# Nanobody substitutions against a polymerase beta nucleotidyltransferase domain

The target was a polymerase beta nucleotidyltransferase domain-containing protein from the Microgenomates group.

Target sequence, possibly a single domain: MNINIDTKKLQDICETYDISYLGLFGSYAIGQEREDSDVDLLVDFNNTKSLLEKGRVLIELQNLFNREVDLVSRKNIKPSLKPFINNQLITLYGEK

Starting nanobody, numbered sequentially: QVQLVESGGGLVQAGGSLRLSCAASGYISRIRIIGWFRQAPGKEREGVAAMTSKRDTKLYADSVKGRFTISRDKGKNTVYLQMDSLKPEDTATYYCAAETRSASYEQTTHWGQGTQVTVSS

All structures and binding effects described here were predicted by computation, and none was measured.

## CDR1, CDR2 and CDR3 along the target helix

The first mutant, I33→N + E99→Q, was predicted to weaken binding greatly. In the starting nanobody, CDR1 residue I33 lay against target L52, G55, R56 and I59, while CDR3 residue E99 formed a salt bridge with target R56. The mutant could not be placed reliably. Lost hydrophobic packing, lost charge or both could have been responsible.

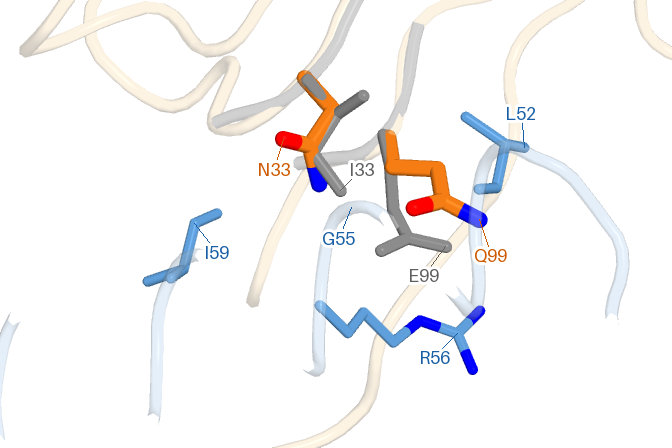
I33→N + E99→Q near target L52, G55, R56 and I59, with old side chains gray, new ones orange and target residues blue. Each close-up shows one of several predicted models, with close polar atoms joined by dashes; the discussion ignores those that don't recur across predictions.

With L59→W + E99→Y, computed binding went down sharply. Binder L59, in CDR2, had rested on target L51 and L58. Tryptophan may have been too bulky there, and tyrosine could not reproduce the salt bridge to target R56. No dependable binding geometry emerged, and the two effects could not be separated.

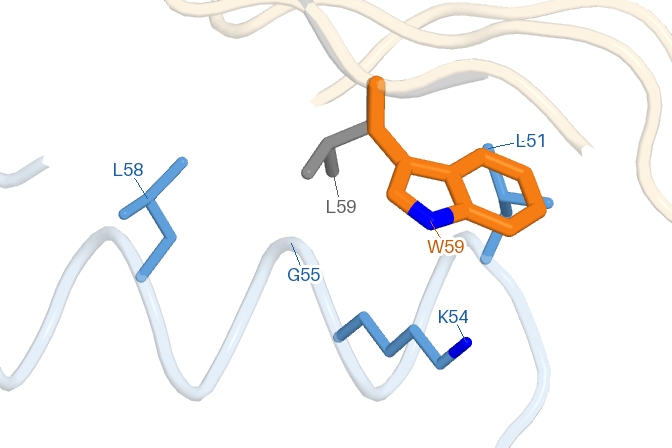
L59→W overlaid on the earlier pose, beside target L51, K54, G55 and L58.

## CDR2 at the helix and adjoining loop

R55→V + T57→K ranked lower than the incumbent, still the starting design. Binder R55 had reached target Q62, R67 and E68, while binder T57 touched target L58 and hydrogen-bonded to Q62 and E68. The mutant's placement was uncertain, but valine lacked arginine's reach and charge, and lysine was perhaps too long to keep threonine's hydrogen bonds.

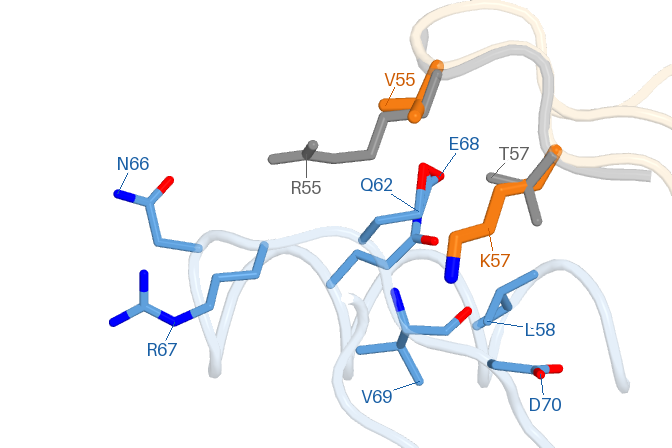
R55→V + T57→K overlaid near target L58, Q62, R67 and E68.

R55→L alone was expected to reduce affinity. Leucine offered a nonpolar surface in place of the arginine that had met target Q62, R67 and E68, but nothing to complement the glutamate's charge. Its own contacts remained unresolved.

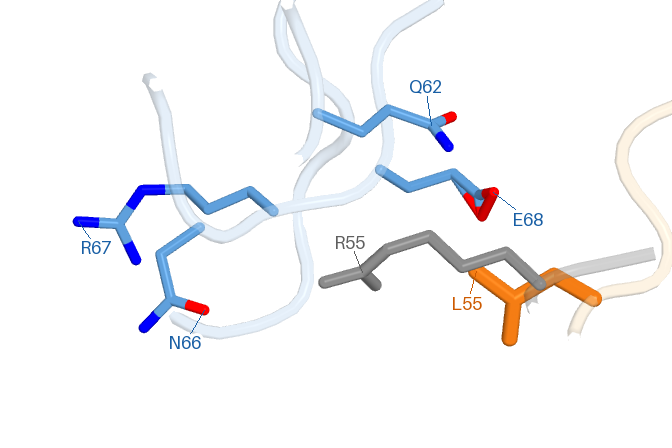
R55→L overlaid near target Q62, R67 and E68.

The calculation disfavored R55→N + L59→A. Asparagine put a shorter, neutral group where arginine had met the target loop, and alanine removed most of the side chain that had covered target L51 and L58. Either loss could have mattered, and no reliable complex was obtained.

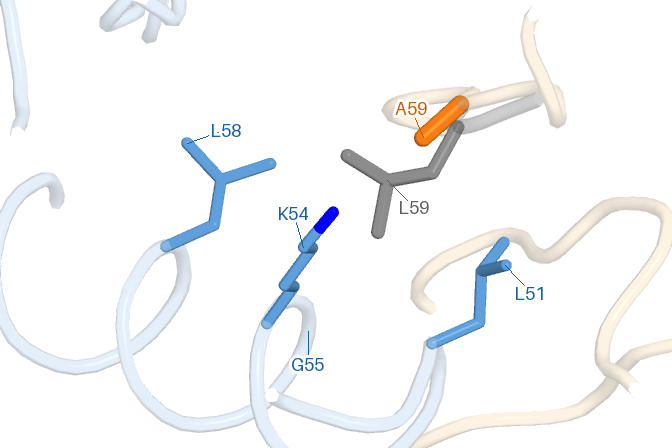
L59→A overlaid beside target L51, K54, G55 and L58.

Computed binding went down with R55→S, whose position on the target was unclear. A small polar residue had now fared poorly here, as had a hydrophobic one, suggesting that arginine's length, its charge or both suited the surface around target Q62 and E68.

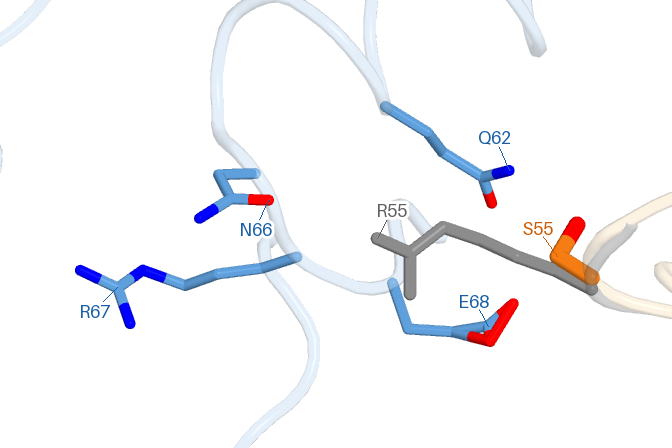
R55→S overlaid near target Q62, R67 and E68.

L59→F was predicted to weaken binding. Phenylalanine kept the position hydrophobic, so the difficulty may have been shape: a rigid ring might fit target L51 and L58 less well than branched leucine. The modelled complex was too uncertain to confirm this.

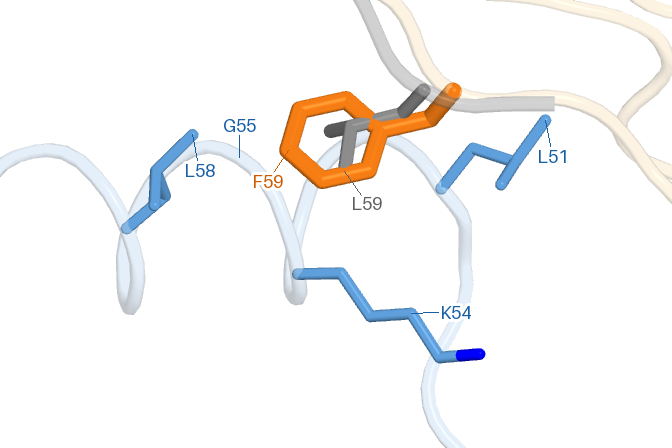
L59→F beside target L51, K54, G55 and L58.

S53→V was predicted to strengthen binding, and this mutant became the incumbent. Neither serine nor valine at this CDR2 position made a persistent contact with the target, so the contacts did not explain the gain. An indirect effect of the beta-branched valine on loop shape was one possibility.

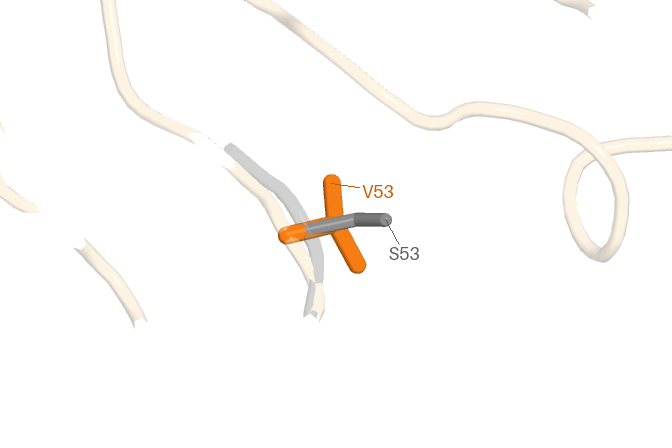
S53→V, with no target residue close enough to be drawn.

## CDR1 and CDR3 around target L52 and R56

I33→V ranked far lower than the new incumbent. Valine was only one carbon smaller than the isoleucine that had fitted against target L52, G55, R56 and I59, yet no trustworthy pose remained. Glycine can leave a hollow on a helix face, and isoleucine's full length may have been needed to fill the one at target G55.

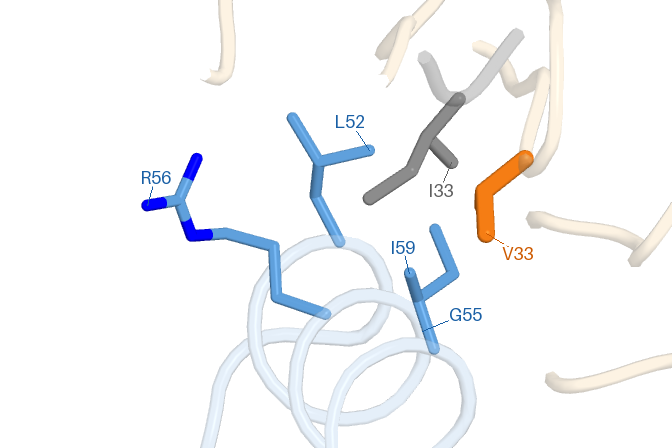
I33→V facing target L52, G55, R56 and I59.

The calculation favored E99→D + T109→V, and both CDR3 substitutions were carried forward alongside V53. The shorter aspartate kept the salt bridge to target R56. Valine touched target L52 as threonine had, but with a methyl in place of a hydroxyl, plausibly a better partner for leucine. Neither substitution was tested alone, so neither could be given the credit.

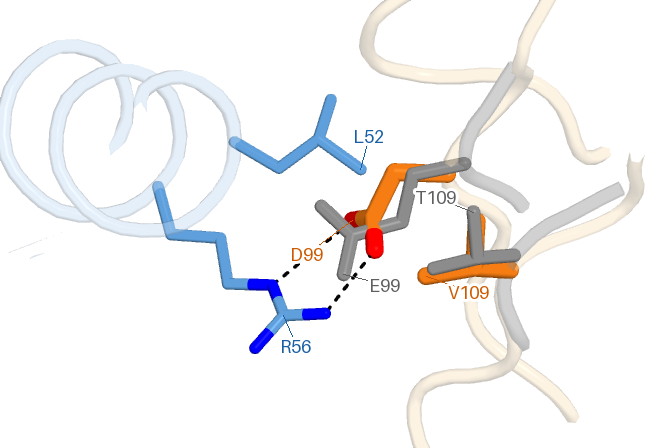
E99→D + T109→V beside target L52 and R56.

V109→I left computed binding about the same, and the incumbent kept valine. Isoleucine also rested on target L52, and elsewhere binder R32 gained a salt bridge to target E60. The extra carbon and the new ion pair together brought no evident net benefit.

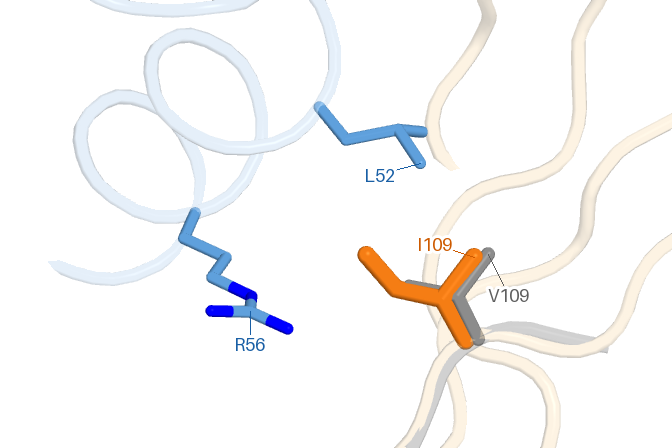
V109→I beside target L52 and R56.

V109→P was expected to reduce affinity. Proline still touched target L52, so the contacts alone did not account for the drop. Its ring restricts the backbone and removes an amide hydrogen, which may have strained this end of CDR3.

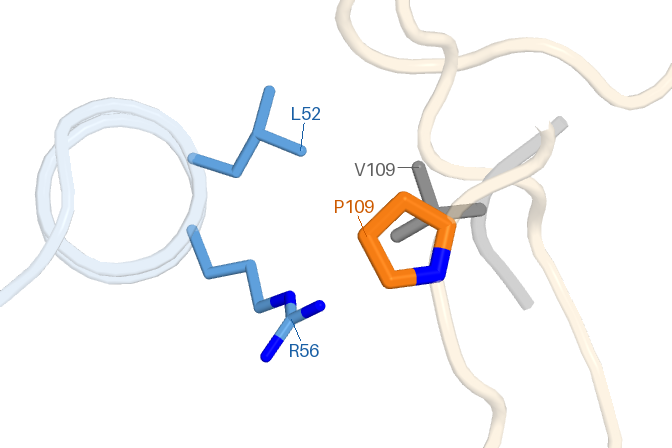
V109→P beside target L52 and R56.

With I33→R, computed binding went down steeply, and the nanobody had no well-defined placement. A long, charged side chain was probably a poor match for the nonpolar patch that isoleucine had covered at target L52, G55 and I59, and target R56 may also have repelled it.

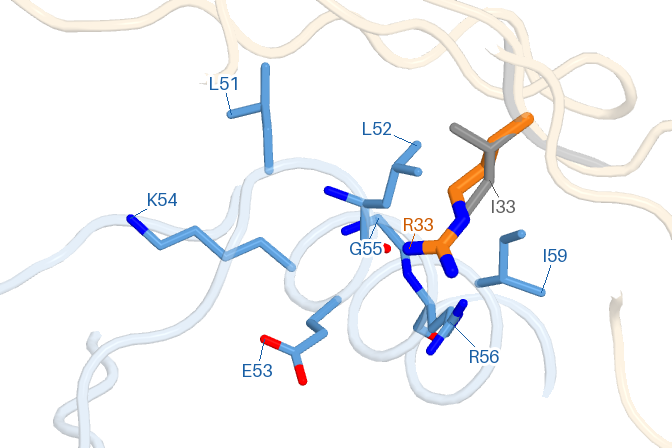
I33→R overlaid on the target helix around L52, G55, R56 and I59.

## Polar contacts of CDR2 and CDR3

T57→N ranked higher and joined V53, D99 and V109 in the incumbent. Like threonine, asparagine lay against target L58 and hydrogen-bonded to target Q62 and E68, while binder R55 lost its contact with target R67. The unchanged partners left the gain unexplained, though the amide may have offered better hydrogen-bond geometry.

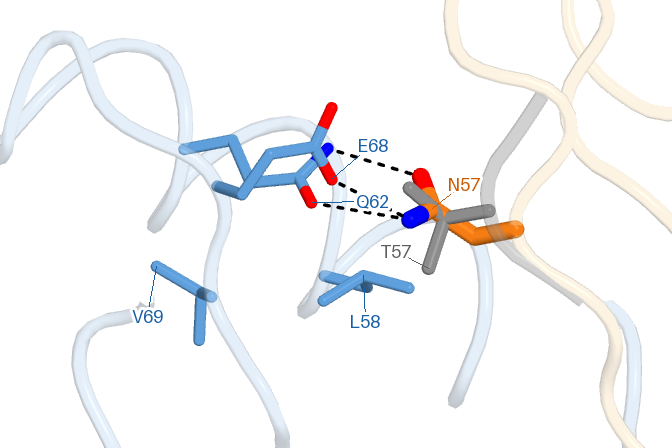
T57→N among target L58, Q62, E68 and V69.

D99→N was strongly disfavored by the calculation. In the incumbent, aspartate both leaned on target R56 and formed a salt bridge with it, whereas the mutant gave no credible pose. Asparagine is nearly the same size but neutral, which pointed to the negative charge as the important feature. This agreed with the earlier double mutants carrying glutamine or tyrosine here.

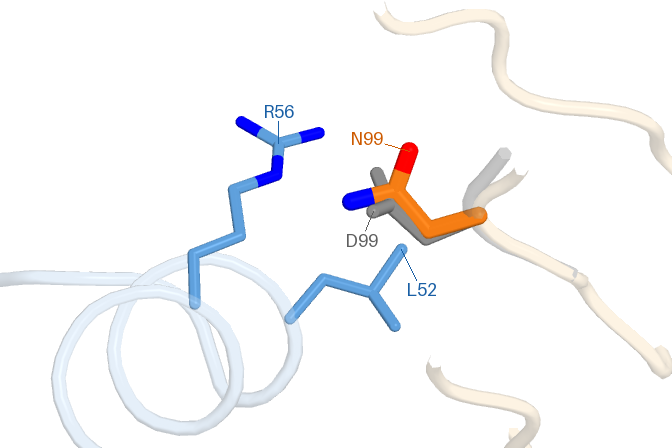
D99→N overlaid near target L52 and R56.

## CDR2 and CDR3 around target L51 and R56

L59→Y was predicted to weaken binding greatly. The incumbent's leucine now sat against target L51 and K54. Tyrosine touched target L51 and G55 and hydrogen-bonded to the L51 backbone, but gave up K54. The new bond apparently did not compensate for a poorer fit, consistent with the phenylalanine and tryptophan mutants.

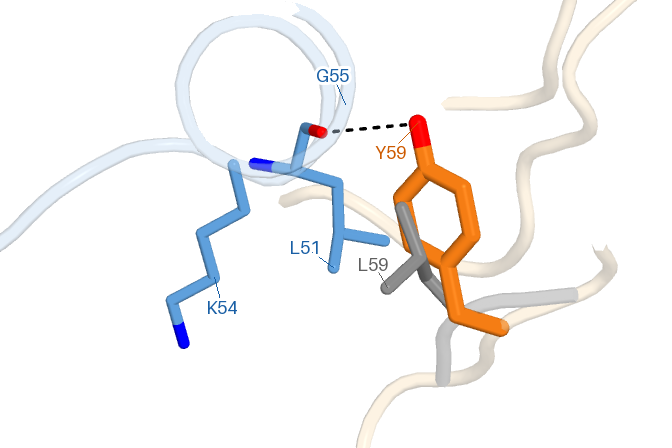
L59→Y beside target L51, K54 and G55.

L59→D + Q107→L ranked far lower than the incumbent. Aspartate still touched target L51 but lost K54, leaving a charge against a nonpolar side chain. In CDR3, binder Q107 had lain against target R56 and hydrogen-bonded to it, whereas leucine made no lasting contact. Either mismatch could have caused the fall.

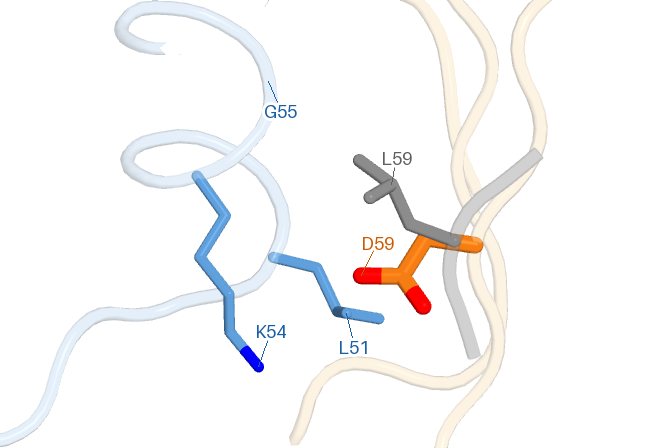
L59→D beside target L51, K54 and G55.

## The whole interface

The best design was S53→V + T57→N + E99→D + T109→V. It ranked far higher than the starting nanobody, and its interface was predicted with moderate confidence.

Final sequence: QVQLVESGGGLVQAGGSLRLSCAASGYISRIRIIGWFRQAPGKEREGVAAMTVKRDNKLYADSVKGRFTISRDKGKNTVYLQMDSLKPEDTATYYCAADTRSASYEQTVHWGQGTQVTVSS

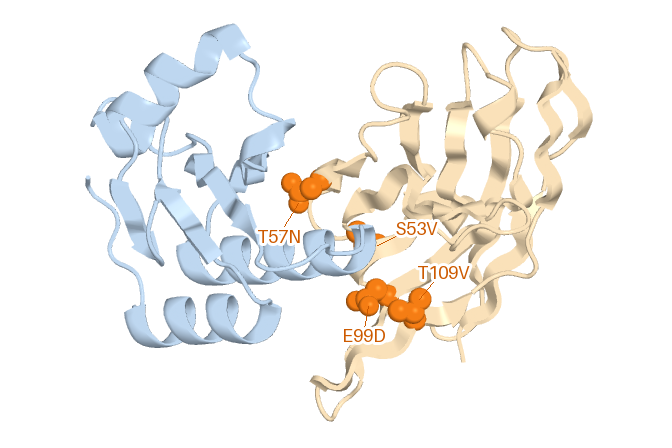
The final complex, with the target pale blue, the binder pale orange and side chains that differ from the start as orange spheres.

The predictions favored closely fitted aliphatic side chains against the target helix: isoleucine at binder position 33 over target G55 and its neighbors, leucine at 59 against target L51, and valine or isoleucine at 109 against target L52. Binder F37, A50 and T52 added packing but were never varied.

Around that patch, they favored complementary polar groups: an acid at binder position 99 for target R56, arginine at 55 for target E68, and asparagine at 57 for target Q62 and E68. Binder Q107 hydrogen-bonded to target R56 and binder R101 paired with target E60, though neither was tested alone. Valine at binder position 53 was preferred despite making no steady contact.

The calculation argued against shortening I33 or making it polar, neutralizing position 99, replacing R55 with shorter neutral residues, and placing an aromatic ring at 59 or proline at 109.